Scientist: The target is a bacterial protein-tyrosine-phosphatase: MTSPVHPERRITSQHPFKVTFVCLGNICRSPTAEGVFQHLVNERGLQAYFMIDSAGTSAYHIGEPANSRSREVAEDHGIRLLSKASRFERRDLEEYDLIVAMDRENLVQIRALDHQSSSASKIRLLREFDPVPENGEVPDPYYGGMEGFENVFRIVKRSCEALLDHLEPHVDKSDHDTGSHQQTDSVVARKSG

The starting design is a 63-residue minibinder: HLSPKEKERRKELKKAYMSAHKIRQVLYKLIAEGIISDPEDIKKAEEIIATLKEAGKIIRKLM

Predicted complex (target, then binder):
């Protein structure tokens, strides 16, 4: 079952939608989600409308790049993971429009920071958007082989595609419409080939 | 009283934070459109993107 995402405000280039993906260490799952979501946004020409980050519930890996196997899998699909691990902090509850946990333990740790439960509606599991949710969690591939990292990538990509599909209708491109509606067809320098 | 100076500093930090975001998104767009196409230039642009993302995290915590 897909839980819709309904931003409370229009998404504009002056007020981009801020999303962060959160796992335990911020080196495998959430860097993959950050990189995949950025890639999908780029493919659709929506770069100006989204601010995309990731973080971990643990400080253990702060400063580290994404795990080399996560980077390898993403690069096989044309995606470069550029993140450095950081810790999810209580101030982030107010900063982001959407906070996306990879599993229920992540969700518990994020909610523990929300002492008044005032951010409950913006804290979601990634696989809530997955059309094939299984147990609703993105498994931690850290101690497994490459097949686990490939599985994480597939789950993340599928879920992020659905998430972006829910968000894109809320994008207001009006600040681009005044220049981009000059049709090239009406003022075309002829080209052969 | 330091409050007015703190307000002005926060405005500067907010502008810097949004400028870093804008530069990153322009670089992503230039790569996607093939305007930056040399593999070495793409790598340099991605390093700049990563560095600006880290700068944004620092600035954000100070706002």
């Amino acid at each position: 079952m897909t839980s819709p995402v309904h931003p409370e405000r229009r998404i504009t280039s002056q007020h981009p939608f801020k999303v962060t993906f959160v796992c335990l260490g911020n080196i495998c799952r959430s860097p993959t989600a950050e990189g995949v979501f950025q890639h999908l946004v780029n493919e659709r020409g929506l770069q100006a409308y989204f601010m995309i980050d990731s973080a971990g519930t643990s400080a253990y890996h702060i400063g580290e790049p994404a795990n080399s196997r996560s980077r390898e899998v993403a690069e096989d699909h044309g995606i470069r993971l550029l993140s450095k691990a950081s810790r999810f902090e209580r101030r982030d509850l107010e900063e982001y429009d959407l906070i996306v946990a990879m599993d229920r333990e992540n969700l518990v740790q994020i909610r523990a920071l929300d002492h008044q439960s005032s951010s409950a509606s913006k804290i979601r599991l990634l696989r809530e958007f997955d059309p094939v949710p299984e147990n609703g969690e993105v498994p931690d591939p850290y101690y497994g082989g490459m097949e686990g990292f490939e599985n994480v990538f597939r789950i993340v990509k599928r879920s992020c595609e659905a998430l972006l599909d829910h968000l894109e209708p809320h994008v207001d491109k009006s600040d681009h419409d005044t220049g981009s509606h000059q049709q090239t067809d009406s003022v075309v320098a002829r080209k052969s080939g | 009283h330091l409050s007015p100076k703190e307000k002005e500093r926060r405005k500067e930090l907010k502008k810097a934070y949004m400028s870093a975001h804008k530069i990153r998104q322009v670089l992503y767009k230039l790569i996607a459109e093939g305007i930056i196409s040399d593999p070495e230039d793409i790598k340099k642009a991605e390093e700049i993107i990563a560095t600006l993302k880290e700068a944004g995290k620092i600035i954000r915590k100070l706002m």

Where does it sit?

Colleague: Its first helix lies against the target's Gln38, Asn42, Gln47 and Met51. Its second meets the loop around Leu82 and Lys84, and both reach the target's Glu95. Every structure and binding verdict here comes from computation rather than measurement.

Scientist: We compare each design with the best so far, the reference. What does Y28E do to the starting binder?

Colleague: It is predicted to be very harmful. Tyr28, on the first helix, rests against the target's Gln38 and Asn42. With glutamate, the binder cannot be placed reliably, which suggests that the broad ring helps seat it.

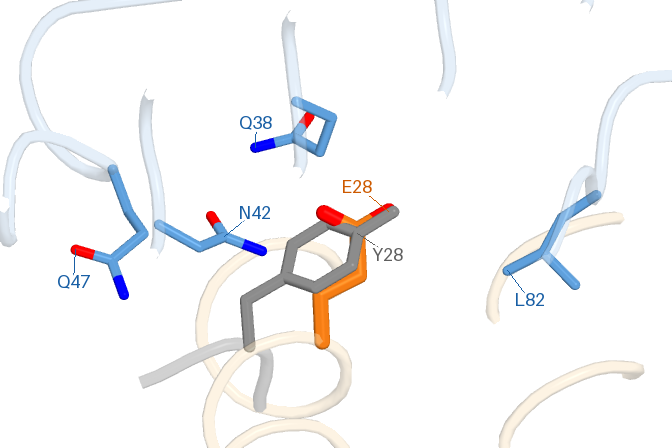
Y28E near target Gln38 and Asn42, with the old side chain gray, the new one orange and target residues blue. Throughout, dashed lines are the polar contacts of just the one model drawn; some don't hold up in repeat predictions, and the text doesn't count them.

Scientist: And an uncharged residue there, Y28T?

Colleague: That is expected to be a weaker binder. Its placement is again uncertain, so there are no new contacts to interpret. Threonine has a hydroxyl but probably lacks the ring's reach.

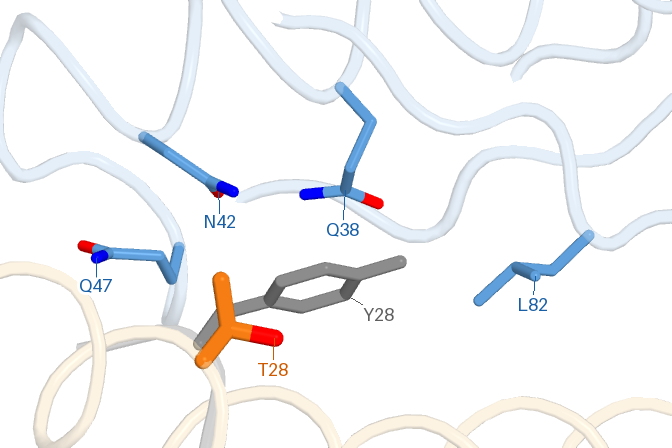
Y28T with target Gln38, Asn42, Gln47 and Leu82.

Scientist: What about its neighbor, K29I?

Colleague: It is predicted to be harmless, with no real gain. Lys29 only grazes the target's Gln47, whereas isoleucine settles against it. The binder shifts, gaining contacts elsewhere but losing its Lys53 salt bridges, perhaps an even trade. The reference stays.

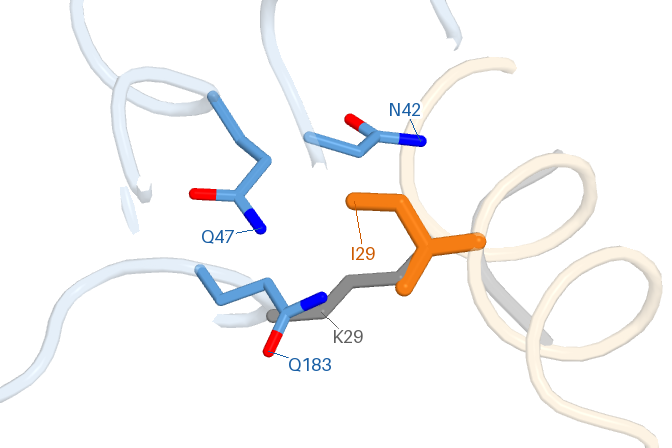
K29I near target Asn42 and Gln47, with the old binder laid onto the new pose.

Scientist: On the second helix, how does K53M fare?

Colleague: This design is expected to be a much stronger binder and becomes the reference. Lys53 forms salt bridges with the target's Glu34 and Asp53 and a hydrogen bond to the Ile52 backbone. Methionine instead nestles against the target's Leu82 and Ser83. The pose moves, and binder Tyr17 and Arg24 now hydrogen-bond to Asp53 and the Ile52 backbone, respectively. A flexible nonpolar chain may suit the leucine while sparing the cost of stripping water from a charge.

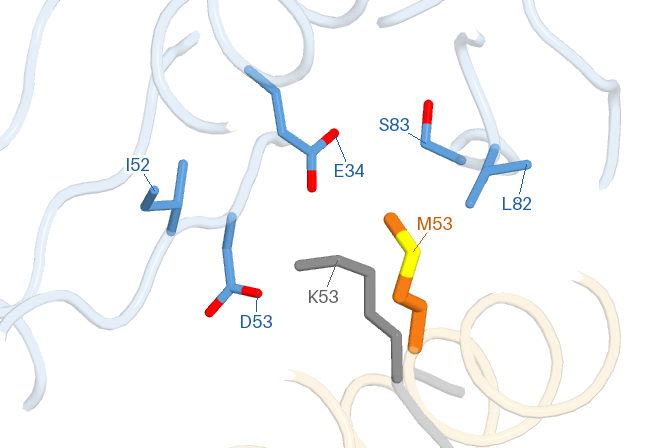
K53M among target Glu34, Ile52, Asp53, Leu82 and Ser83.

Scientist: With Met53 in place, what does Y28T do?

Colleague: Here it is predicted to be very harmful. Tyr28 still leans on the target's Gln38 and Asn42 in the reference, and with threonine no dependable pose emerges. Met53 apparently cannot compensate for the missing ring.

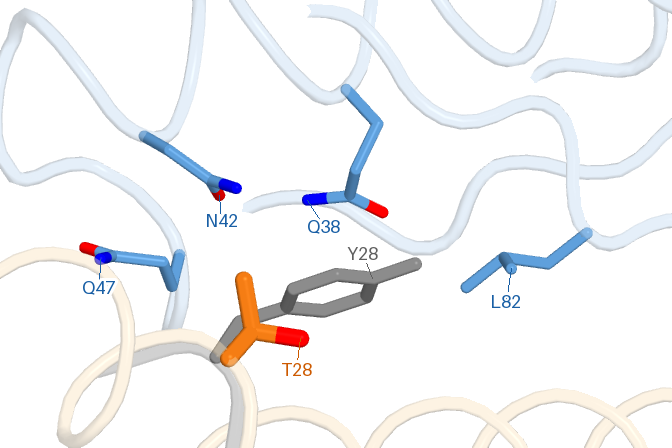
Y28T beside target Gln38 and Asn42.

Scientist: What about Y17R, on the first helix?

Colleague: The substitution is predicted to be helpful and is carried forward. Tyr17 touches the target's Met51 and hydrogen-bonds to Asp53 and Tyr96. Arginine keeps the Met51 and Tyr96 contacts and forms salt bridges with Asp53 and Glu95. Matching this acidic patch seems to outweigh both the target's nearby positive Lys18 and the contacts lost by binder Met18 and Arg24.

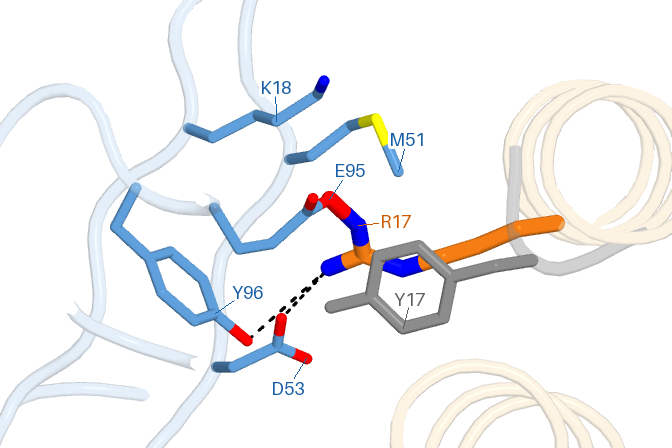
Y17R with target Lys18, Met51, Asp53, Glu95 and Tyr96.

Scientist: How does Q25L compare?

Colleague: A much weaker binder is expected. Both side chains lie against the target's Gln47 and Ala48, but only glutamine can hydrogen-bond to the Ala48 backbone. Leucine may leave that backbone group covered without a partner.

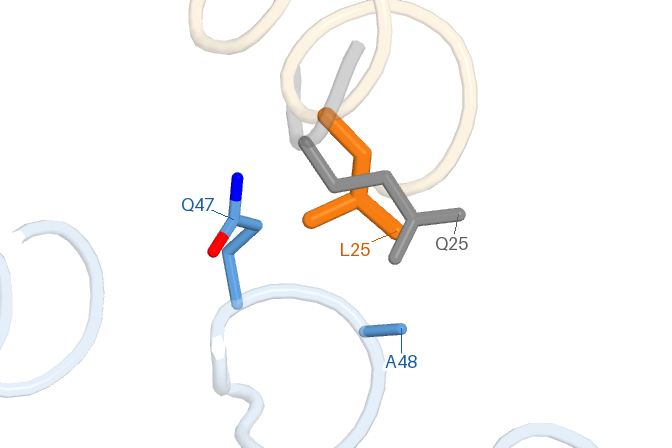
Q25L next to target Gln47 and Ala48.

Scientist: And M18W?

Colleague: It is predicted to be harmful. Met18 touches the target's Pro16, and tryptophan keeps that contact while adding Met51. The contacts don't explain the decline, though the bulky ring may be awkward to accommodate.

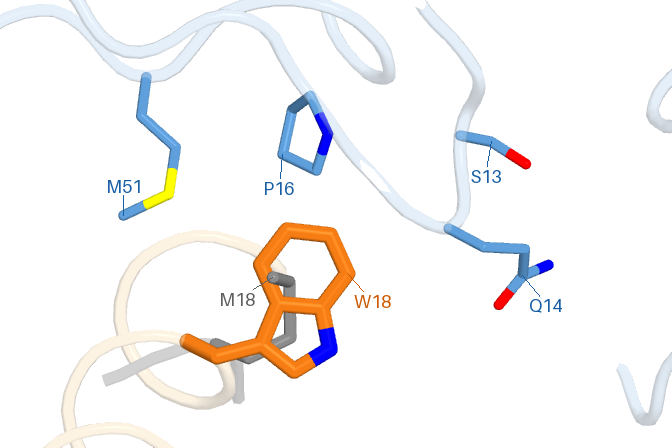
M18W near target Ser13, Gln14, Pro16 and Met51.

Scientist: What happens on reversing a charge with R17E?

Colleague: That design is expected to be a weaker binder. Glutamate pairs with the target's Lys18 and still touches Met51, but gives up arginine's bonds to Asp53, Glu95 and Tyr96. Binder Arg60 also switches from target Asp92 to Asp53. The acidic neighbors seem to matter more here than the lysine, and Arg17 stays.

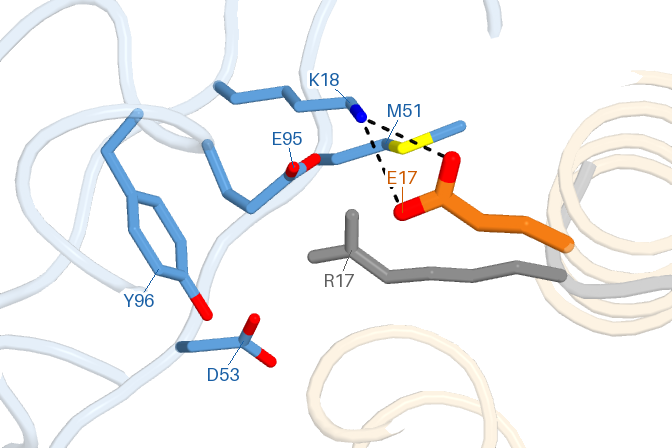
R17E with target Lys18, Met51, Asp53 and Glu95.

Scientist: Back on the second helix, what about K57Q?

Colleague: It is predicted to be harmless, leaving the reference as it is. Like lysine, glutamine hydrogen-bonds to the target's Lys84 backbone and rests on Ser86, so the charge appears dispensable. New contacts elsewhere bring no clear benefit.

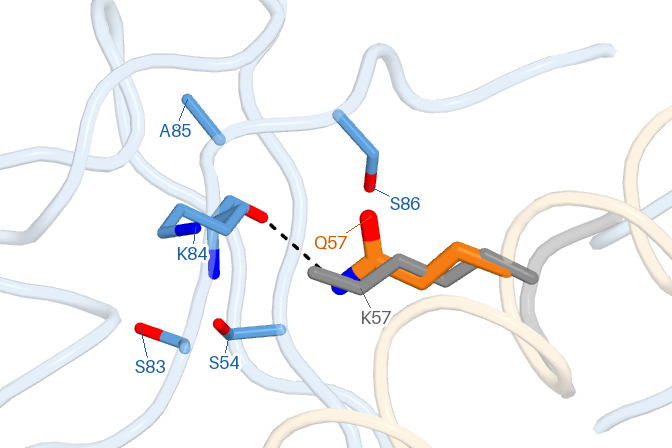
K57Q beside target Lys84, Ala85 and Ser86.

Scientist: And R60N, further along that helix?

Colleague: This one is predicted to be harmful. Arg60 forms a salt bridge with the target's Asp92 and lies against Tyr96. Asparagine hydrogen-bonds to Tyr96 but loses the bridge, and binder Arg17 loses some contact with Glu95 and Tyr96. Length and positive charge probably both contribute.

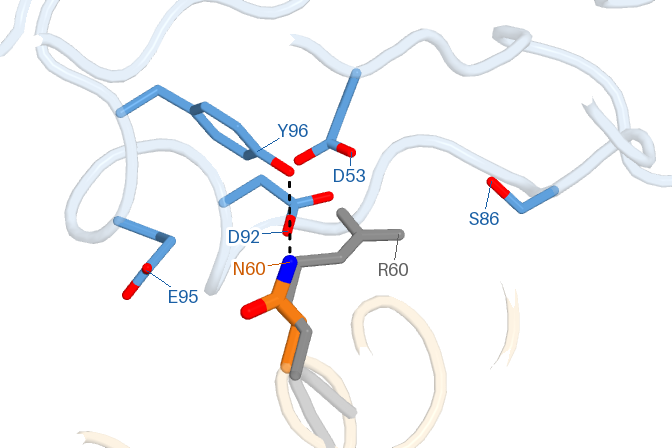
R60N near target Asp92, Glu95 and Tyr96.

Scientist: What does K22Q do on the first helix?

Colleague: Binding is expected to be about the same, and the substitution is not kept. Neither side chain holds a lasting contact with the target. Nearby, binder Gln25 exchanges packing against target Ala48 for a hydrogen bond to Gln38.

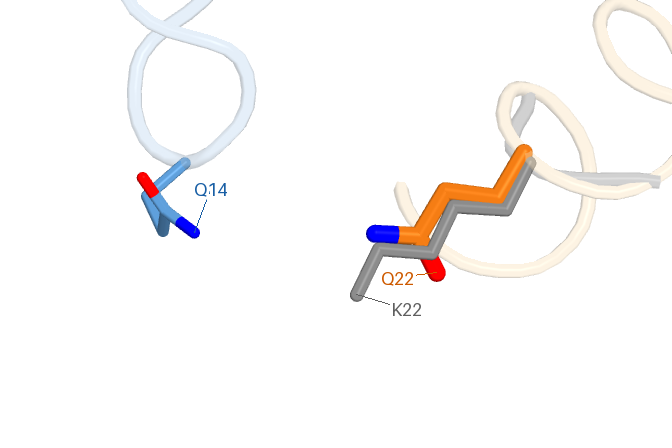
K22Q with target Gln14.

Scientist: How about M18D?

Colleague: It is predicted to be helpful, and this design becomes the reference. Aspartate touches the target's Met51 where methionine touches Pro16. Binder Lys14 gains a salt bridge to target Glu95, while binder His21 and Arg24 gain hydrogen bonds to target Asp53 and the Ile52 backbone, respectively. Binder Arg17 loses several contacts, including its Asp53 bridge. Since tryptophan also reaches Met51, the benefit more likely comes from a small polar residue letting its neighbors rearrange.

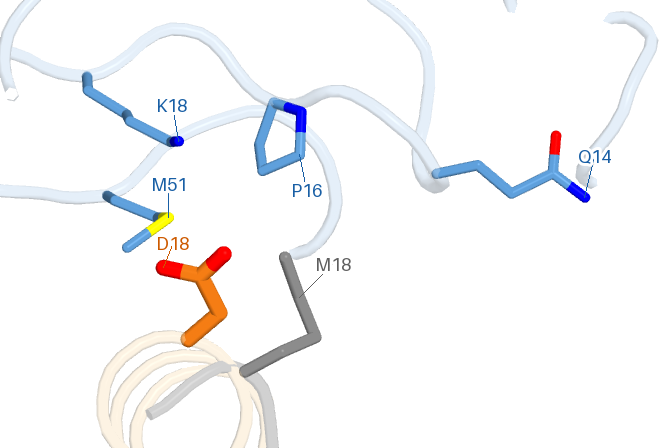
M18D among target Gln14, Pro16, Lys18 and Met51.

Scientist: What does Q25M do to that reference?

Colleague: The design is expected to be a much weaker binder. Gln25 now hydrogen-bonds to the target's Gln38 and the Phe50 backbone. Methionine retains only the packing against Gln47, and binder His21 and Lys29 lose contacts too. As with leucine, a similar size apparently cannot replace the amide's bonds.

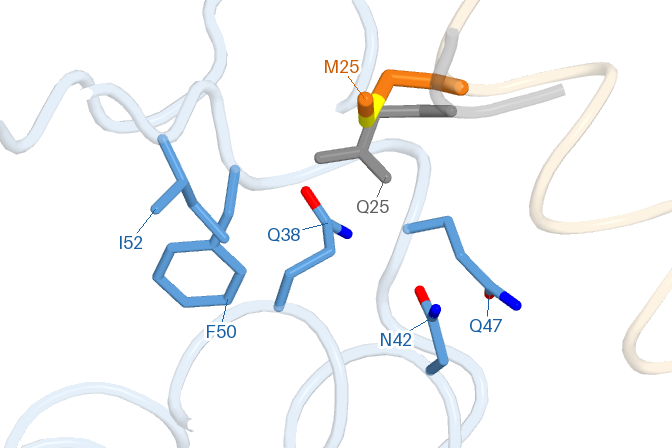
Q25M with target Gln38, Gln47 and Phe50.

Scientist: And K22I?

Colleague: It is predicted to be harmless but no help, so lysine stays. Lys22 just brushes the target's Ser13, and isoleucine finds no steady partner. This position seems peripheral to the interface.

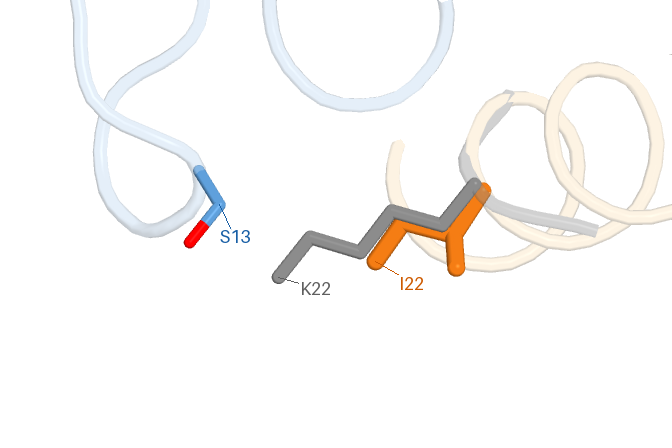
K22I near target Ser13.

Scientist: What about R24M?

Colleague: A weaker binder is expected. Arg24 hydrogen-bonds to the target's Ile52 backbone and forms a salt bridge with Asp53. Methionine can do neither and makes no lasting contact in their place, which probably explains the loss.

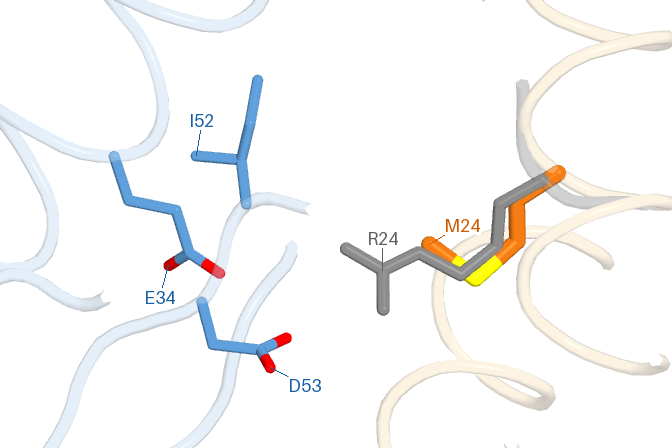
R24M beside target Glu34, Ile52 and Asp53.

Scientist: Which design comes out best overall?

Colleague: Y17R/M18D/K53M, which has a confidently modelled interface and is expected to be a much stronger binder than the start. Its sequence is: HLSPKEKERRKELKKARDSAHKIRQVLYKLIAEGIISDPEDIKKAEEIIATLMEAGKIIRKLM

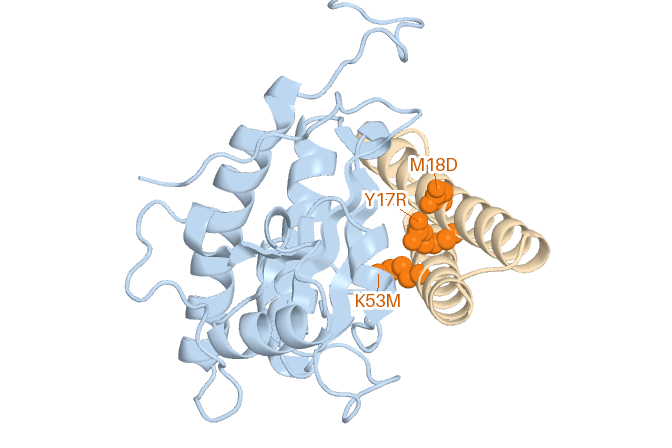
The whole final complex, with the target pale blue, the binder pale orange and the Y17R/M18D/K53M side chains as orange spheres.

Scientist: So what does this target want from a binder?

Colleague: The predictions favor an aromatic ring at binder position 28, against the target's Gln38 and Asn42, and a hydrogen-bonding amide at 25, within reach of the target backbone. At 53 they favor a flexible nonpolar chain against the target's Leu82 and Ser83. They also favor long, positive side chains at 17, 24 and 60, facing the target's acidic Glu95, Asp53 and Asp92, and a small polar residue such as aspartate at 18. Binder positions 22, 29 and 57 tolerate the substitutions tried.

They disfavor replacing the ring at 28 with a smaller polar group, putting nonpolar chains at 24 or 25, adding bulk at 18, reversing the charge at 17 or using a short neutral residue at 60. A nonpolar replacement for a charged residue appears to pay where it finds new packing and its neighbors take over the polar bonds, as at 53, and to cost where those bonds are simply lost, as at 24.